A minibinder against a phosphotyrosine protein phosphatase I domain

A tyrosine in one of the target's loops stands out at this site, with four side chains of the starting binder gathered around it. The target is a phosphotyrosine protein phosphatase I domain-containing protein from Microbacteriaceae, and the binder is a 78-residue miniprotein. All structures and binding changes here are computed, not measured.

Target sequence: MRASTPFAIVTICTGNICRSPAMDLLLAHELATAAGGDGPRFTVSSAGTHAMTGWPVNPPMDGLLEAHGVDAADVRGFVARQATRSLLADAGLILTATREHREWVVDHAPSTVRRAFTLTEFADAVTRASASELSPAELVAWAAAHRPSSGVVSRDRATRRGYAEGDVLDPYGEGDAAYEAAFAQIATATEVIASALRATVD

Starting binder: SRERRRLFRNFAIDVHQYSFEENGESPFATVKSPEELFAKMEEVLSRETQERLAKEFIERFGIKEAKNVDSLKEYLSQ

Backbone model:
């Protein structure tokens, strides 16, 4: 086989049991229908900055994923793992739940600086791109060159916890409504990202 | 029970996060049972810290079956 290597996407949060598993599984779910065409192939995986290694997706995130239509076997088979420098360095695209997570990624794997984005940052960037003329790597480079202006920072009430606008807040300990909000934010962003990635060319 | 398994996992998350925040590392990432969690806490945390973490967790999650680290251990280990 002389076909190109699949384009690797890695999602990152702290524990790899809530936010990044949802990002991983939703994105993989959306991209699965692209197989067999002329377009690029993708792999999606995830890890944590300080992972609960070996743990499953933490409830109620597992139920939210299944209710959304993600294959139950994929949800139940998920296993949390620790991010390593080599995992990060080898990824073509890294998507993080928060800006703080992106900073951690770049600090631990400096070569990723132009390939690491928060989830919502990348989703916003790709809505402005003409992905049908770009390879996946070129789409990522385009997004790095077109990051949002720093002057568009919202005064969201959630930022009182040290979060930046657009961050996917940690729902742990904040009740079911927090999980639902984080899930909805992730699902919206992964749909946008998957649509752009599916439009890319080899 | 399902509820107790969820509470065990949530408490393990609290202890893991505390350890990262205080020490930059955590020996709690790989615990897989209440027994492992509490044994490791006893090994590496002061009794005062164990009690504080348990009290904060009990209060936040409204656990009526426990009031201190020892009763929390009993409850989660059932």
């Amino acid at each position: 086989m002389r076909a190109s290597t699949p384009f690797a996407i890695v999602t990152i949060c702290t524990g790899n049991i809530c936010r990044s598993p949802a990002m991983d599984l939703l994105l993989a779910h959306e991209l699965a229908t692209a197989a067999g065409g002329d377009g690029p192939r993708f792999t999606v995986s995830s890890a944590g900055t300080h992972a609960m290694t070996g743990w499953p997706v933490n409830p109620p995130m597992d139920g939210l994923l299944e209710a959304h239509g993600v294959d139950a076997a994929d949800v139940r088979g998920f296993v949390a793992r620790q991010a390593t420098r080599s995992l990060l360095a080898d990824a073509g695209l890294i998507l993080t739940a928060t800006r703080e997570h992106r900073e951690w990624v770049v600090d631990h794997a400096p070569s990723t600086v132009r390939r690491a984005f928060t989830l919502t940052e990348f989703a916003d960037a790709v809505t402005r791109a003409s992905a049908s003329e770009l390879s996946p790597a070129e789409l990522v480079a385009w997004a790095a060159a077109h990051r949002p202006s720093s002057g568009v920072v919202s005064r969201d009430r959630a930022t009182r916890r040290g979060y930046a606008e657009g961050d996917v807040l940690d729902p742990y300990g904040e009740g079911d409504a927090a999980y639902e909000a984080a899930f909805a934010q992730i699902a919206t962003a992964t749909e946008v990202i998957a649509s752009a990635l599916r439009a890319t060319v080899d | 029970s399902r509820e107790r398994r969820r509470l065990f996992r949530n408490f393990a998350i609290d202890v893991h996060q505390y350890s990262f925040e205080e020490n930059g590392e955590s020996p709690f990432a790989t615990v897989k049972s209440p027994e492992e969690l509490f044994a490791k806490m006893e090994e590496v945390l002061s009794r005062e810290t164990q009690e504080r973490l348990a009290k904060e967790f009990i209060e936040r999650f409204g656990i009526k079956e426990a009031k201190n680290v020892d009763s929390l251990k009993e409850y989660l280990s059932q």

That tyrosine is Y172. The binder meets it with N10, I13 and D14 from helix 1 and F61 from helix 3. Helix 1 also lies along the target loop running from H50 to P59. Each mutant is made from the best design so far, and only predicted improvements are carried forward.

After I13→W + F20→N, the binder is predicted to hold the target more tightly than the starting design does. In helix 1, I13 touches the target's I17 and Y172, while the larger tryptophan spans T14, G15, M52 and Y172. Position 20 rests against target H50 either way. Fuller packing is a plausible cause, though this pair alone cannot assign the credit. Both mutations are kept.

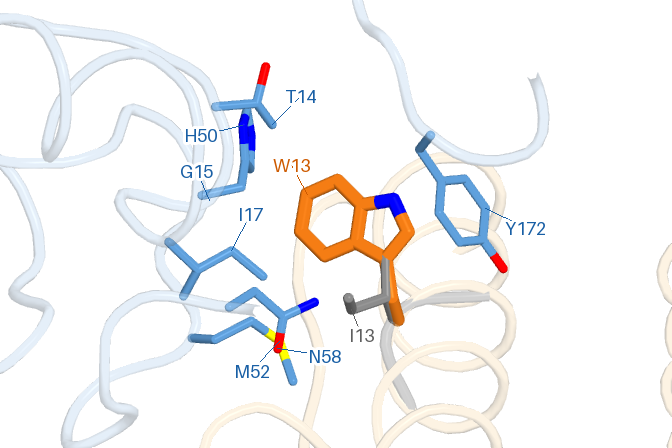
I13→W near target T14, G15, I17, M52 and Y172, with the old side chain gray, the new one orange and target residues blue. Only one of the repeated predictions is pictured each time, with dashes for its possible hydrogen bonds; only those that persist from model to model count as bonds in the text.

If W13→Y is built into this binder, the target is expected to find it a looser partner. Tyrosine still reaches target M52 and Y172 but loses T14 and G15, suggesting that one ring covers too little of this surface. W13 stays.

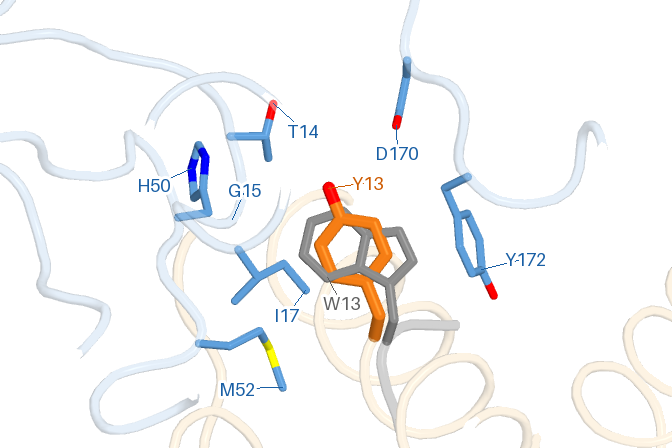
W13→Y among target T14, G15, M52 and Y172.

What A12→V does to predicted binding, relative to the best design so far, is essentially nothing. This helix 1 position keeps its contact with target W55 and adds M52, which binder A29 now touches too. Binder V31, however, loses its backbone hydrogen bond to W55. The changes may cancel, and A12 remains.

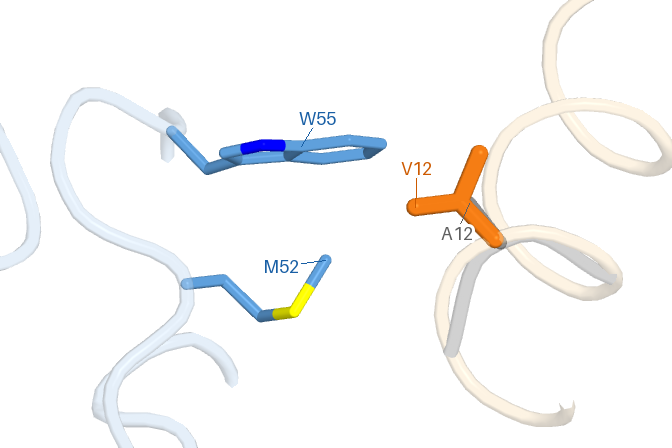
A12→V beside target M52 and W55.

D14→Y makes the binder far worse at binding in the model. The helix 1 aspartate lies against target Y172 and hydrogen-bonds to it. With tyrosine there, the binder cannot be placed reliably, perhaps because the bulky ring does not fit where the small carboxylate does.

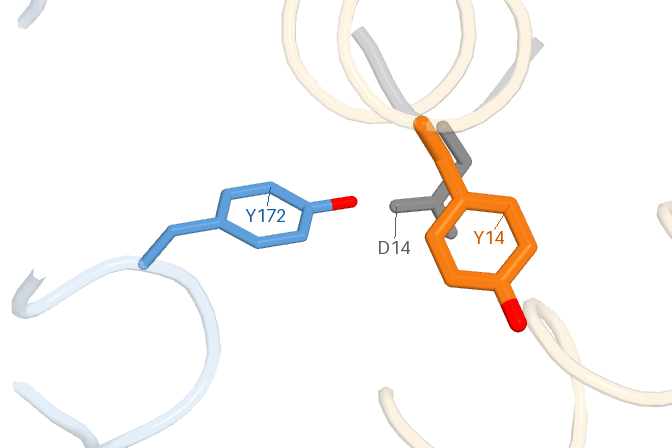
D14→Y next to target Y172.

When N10→L is modeled, the complex is greatly destabilized. N10, a helical turn before D14, sits against target Y172 and makes a backbone hydrogen bond with it. The mutant yields no trustworthy bound structure. Leucine is similar in size but lacks the amide, so polarity may matter here.

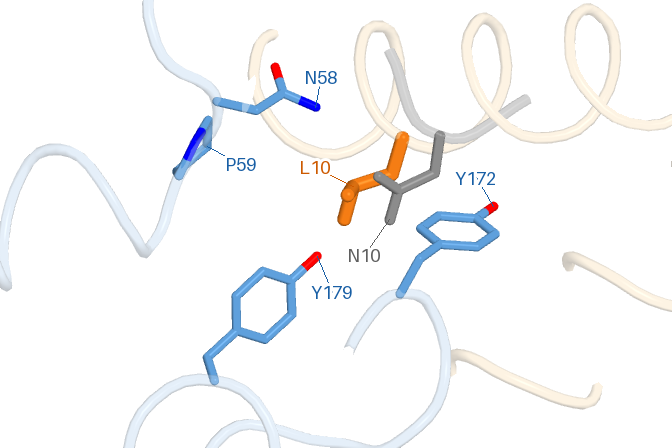
N10→L with target N58, P59, Y172 and Y179.

After H16→N, the binder's predicted hold is far looser than that of the best design so far. From helix 1, H16 hydrogen-bonds to the backbone of target H50 and leans on M52. Asparagine may be too short to do both, but its placement is too uncertain to tell.

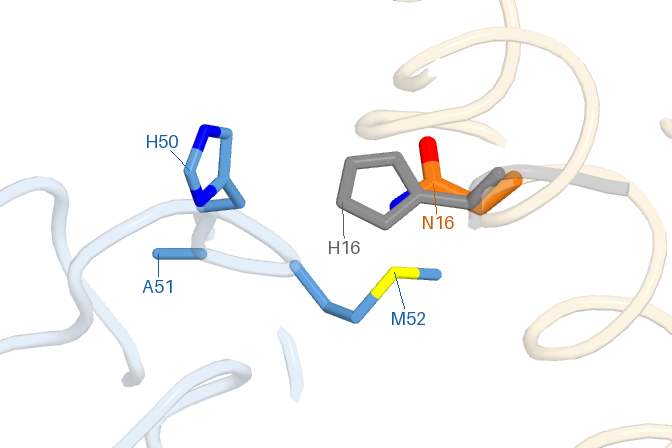
H16→N by target H50, A51 and M52.

With R60→L engineered in, the target is expected to find the binder an essentially unchanged partner. In helix 3, arginine only grazes target Y172 and G173, and leucine grazes just G173. Binder W13 gains contact with target I17, while D14 loses its hydrogen bond to Y172. Position 60 seems peripheral, and the mutation is not kept.

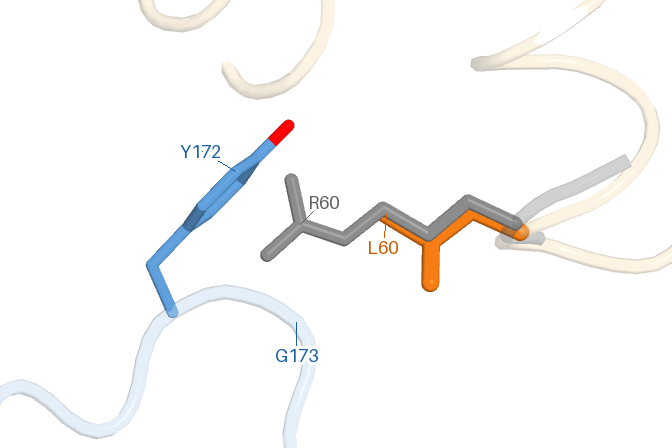
R60→L near target Y172 and G173.

The computed effect of D14→A is to reduce binding. Alanine cannot make the hydrogen bond to target Y172 and hardly reaches that residue. The penalty is smaller than with tyrosine, which suggests that a gap here is easier to bear than extra bulk.

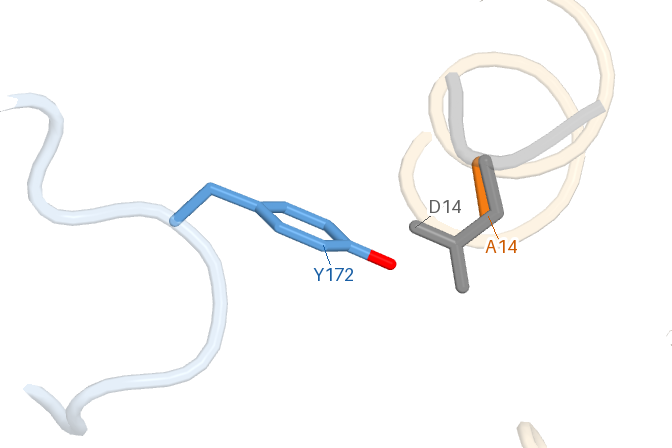
D14→A beside target Y172.

F61→Y makes the binder bind worse, according to the prediction. The helix 3 phenylalanine rests against target Y172, whereas tyrosine only brushes Y172 and G173, possibly because its hydroxyl displaces the ring. A new hydrogen bond from binder K32 to the backbone of target T53 does not compensate.

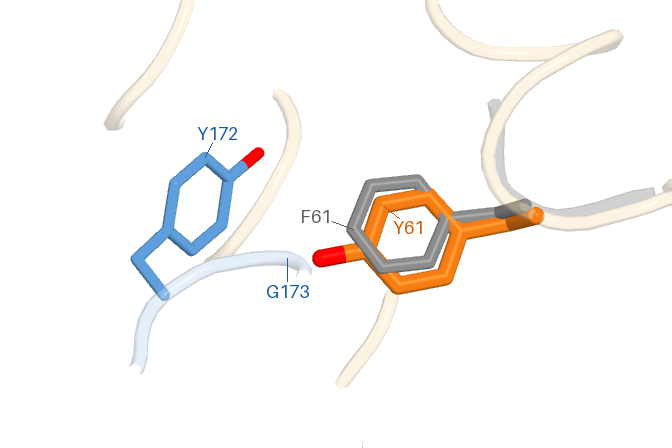
F61→Y with target Y172 and G173.

When W13→I is modeled, the complex is destabilized. Isoleucine touches target I17 and Y172 but gives up T14, G15 and M52. Binder R6 also loses its salt bridge to target D176, and binder V31 its backbone hydrogen bond to W55. Because N20 is still present, this reversal shows that the tryptophan contributes in its own right.

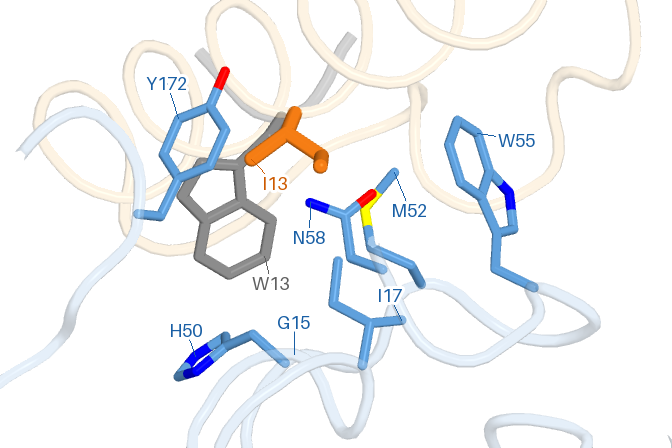
W13→I among target G15, I17, M52 and Y172.

After H16→Y, the binder is expected to hold on far more loosely than the best design so far. No dependable bound arrangement emerges. Tyrosine is aromatic and can hydrogen-bond, but it is probably too long to meet the target's H50 backbone while lying on M52 as histidine does.

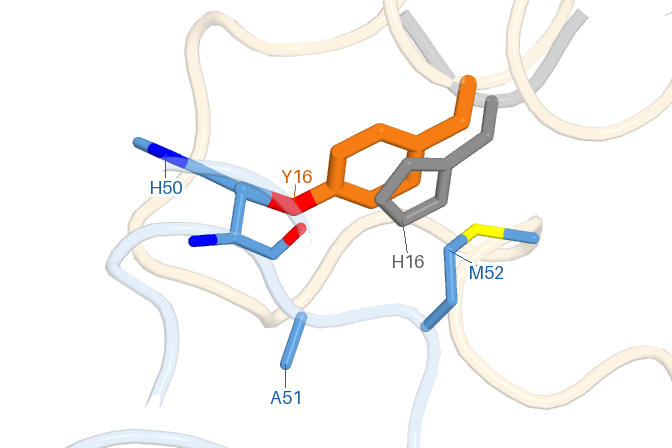
H16→Y near target H50, A51 and M52.

If N10→Q is introduced, the target is predicted to find the binder a far looser partner. Glutamine keeps both the packing and the backbone hydrogen bond with target Y172, and the only loss is between binder R6 and target P59. The contacts do not explain so large a drop.

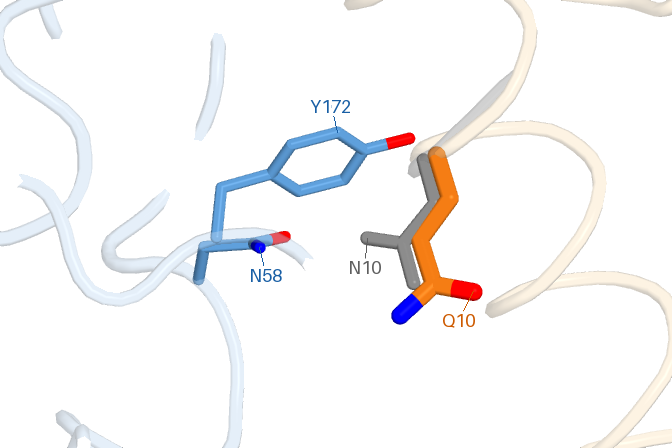
N10→Q beside target N58 and Y172.

What F61→L does to modeled binding is reduce it. Unlike the phenyl ring on target Y172, leucine makes no lasting contact. Binder R60 gains a hydrogen bond to Y172 and W13 reaches target I17, but these apparently cannot replace the aromatic packing.

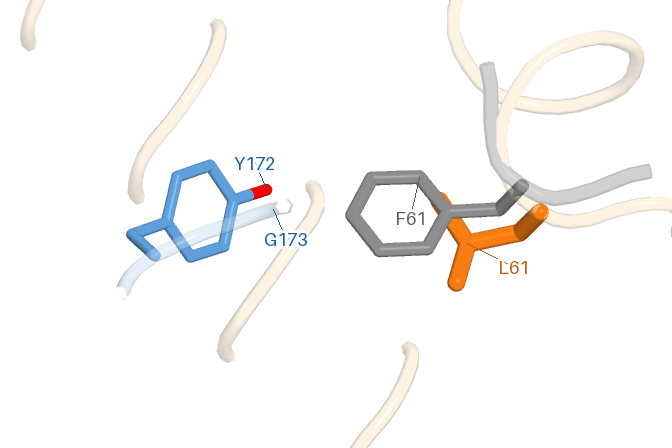
F61→L near target Y172 and G173.

R9→Y + H16→W makes predicted binding far worse. In helix 1, R9 lies along target W55 and P56, and H16 engages H50 and M52. With both replaced, the model settles on no reliable complex. The other substitutions at 16 suggest that tryptophan could be enough to cause this, leaving the effect of Y9 unknown.

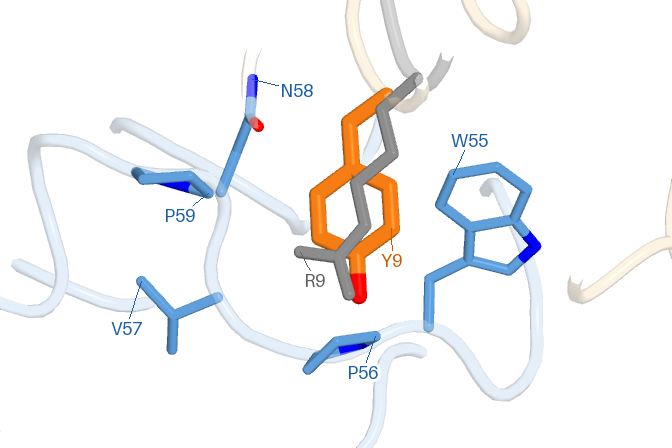
R9→Y along target W55, P56, V57, N58 and P59.

When T30→G is modeled, the complex is stabilized. This binder loop threonine only skims target T53, while glycine forms a hydrogen bond with it, backbone to backbone. Binder W13 also picks up target I17. Glycine's conformational freedom probably lets the loop settle closer, and G30 joins W13 and N20 in the best design so far.

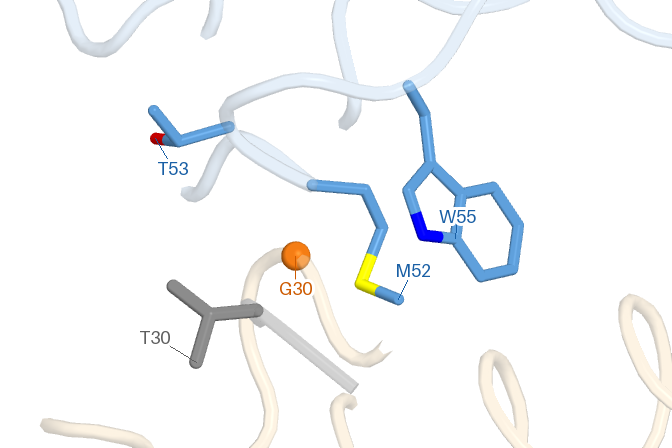
T30→G by target M52, T53 and W55.

After K32→Y + R60→L, the binder's computed grip is far looser. In the binder loop, K32 hydrogen-bonds to the backbone of target G54, and tyrosine trades this for packing on G54 and W55. L60 rests on target G173, and binder R9 gains contact with P59 and a hydrogen bond to the V57 backbone. Since R60→L alone is about neutral in the earlier background, suspicion falls on Y32, though it is not tested separately. Neither mutation is kept.

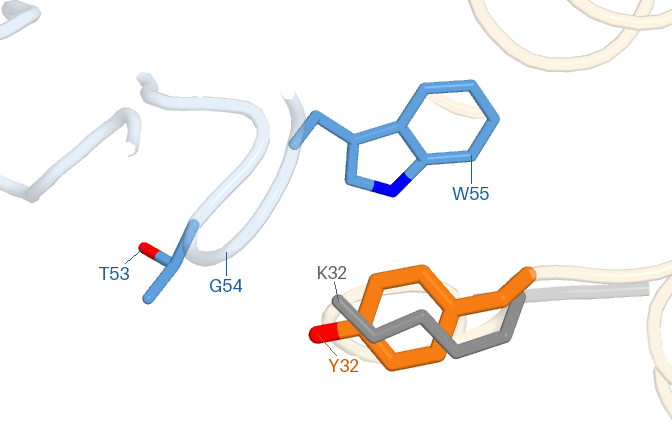
K32→Y beside target T53, G54 and W55.

If A29→S is engineered in, the target is expected to find the binder a tighter partner. The loop alanine makes only glancing contact with target A51, M52 and T53. Serine hydrogen-bonds to the backbones of A51 and T53, and binder R9 gains a hydrogen bond to target N58. The small hydroxyl likely fastens the two loops together, and S29 is kept.

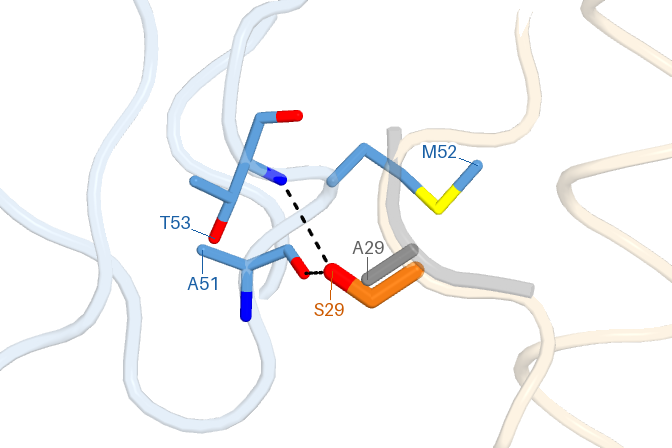
A29→S with target A51, M52 and T53.

The best design overall carries I13→W + F20→N + A29→S + T30→G. It is predicted to bind far better than the starting design, and its interface is modeled with confidence.

Final binder: SRERRRLFRNFAWDVHQYSNEENGESPFSGVKSPEELFAKMEEVLSRETQERLAKEFIERFGIKEAKNVDSLKEYLSQ

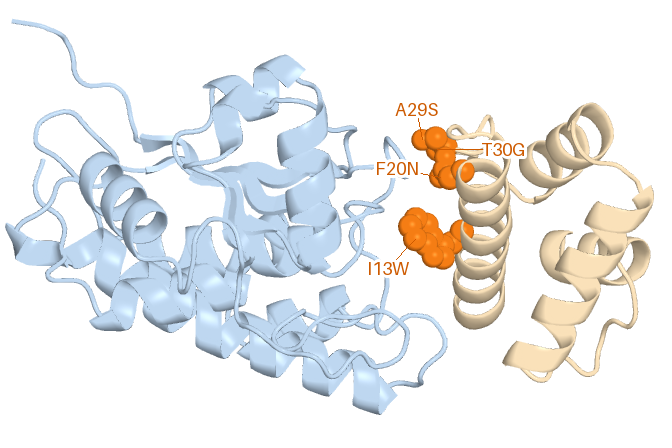
The final complex, with the target pale blue, the binder pale orange and side chains that differ from the start as orange spheres.

The predictions favor a binder that surrounds target Y172 and follows the backbone of the loop beginning at H50. Helix 1 carries most of the interface. It does best with a broad tryptophan at 13, the short polar N10 and D14 against Y172, and histidine at 16 to meet H50 and M52. Phenylalanine at 61 adds packing on Y172 from helix 3. Binder R6, R9, A12 and N20 supply surrounding contacts, although their individual worth is not established. In the binder loop, the favored residues are small ones that allow hydrogen bonds to the target backbone, serine at 29 and glycine at 30, and K32 is probably worth keeping.

The predictions argue against smaller side chains at 13, tyrosine or leucine at 61, and every replacement tried at 10, 14 and 16, even one as mild as asparagine to glutamine. Valine at 12 and leucine at 60 are each tolerated alone but bring no predicted gain.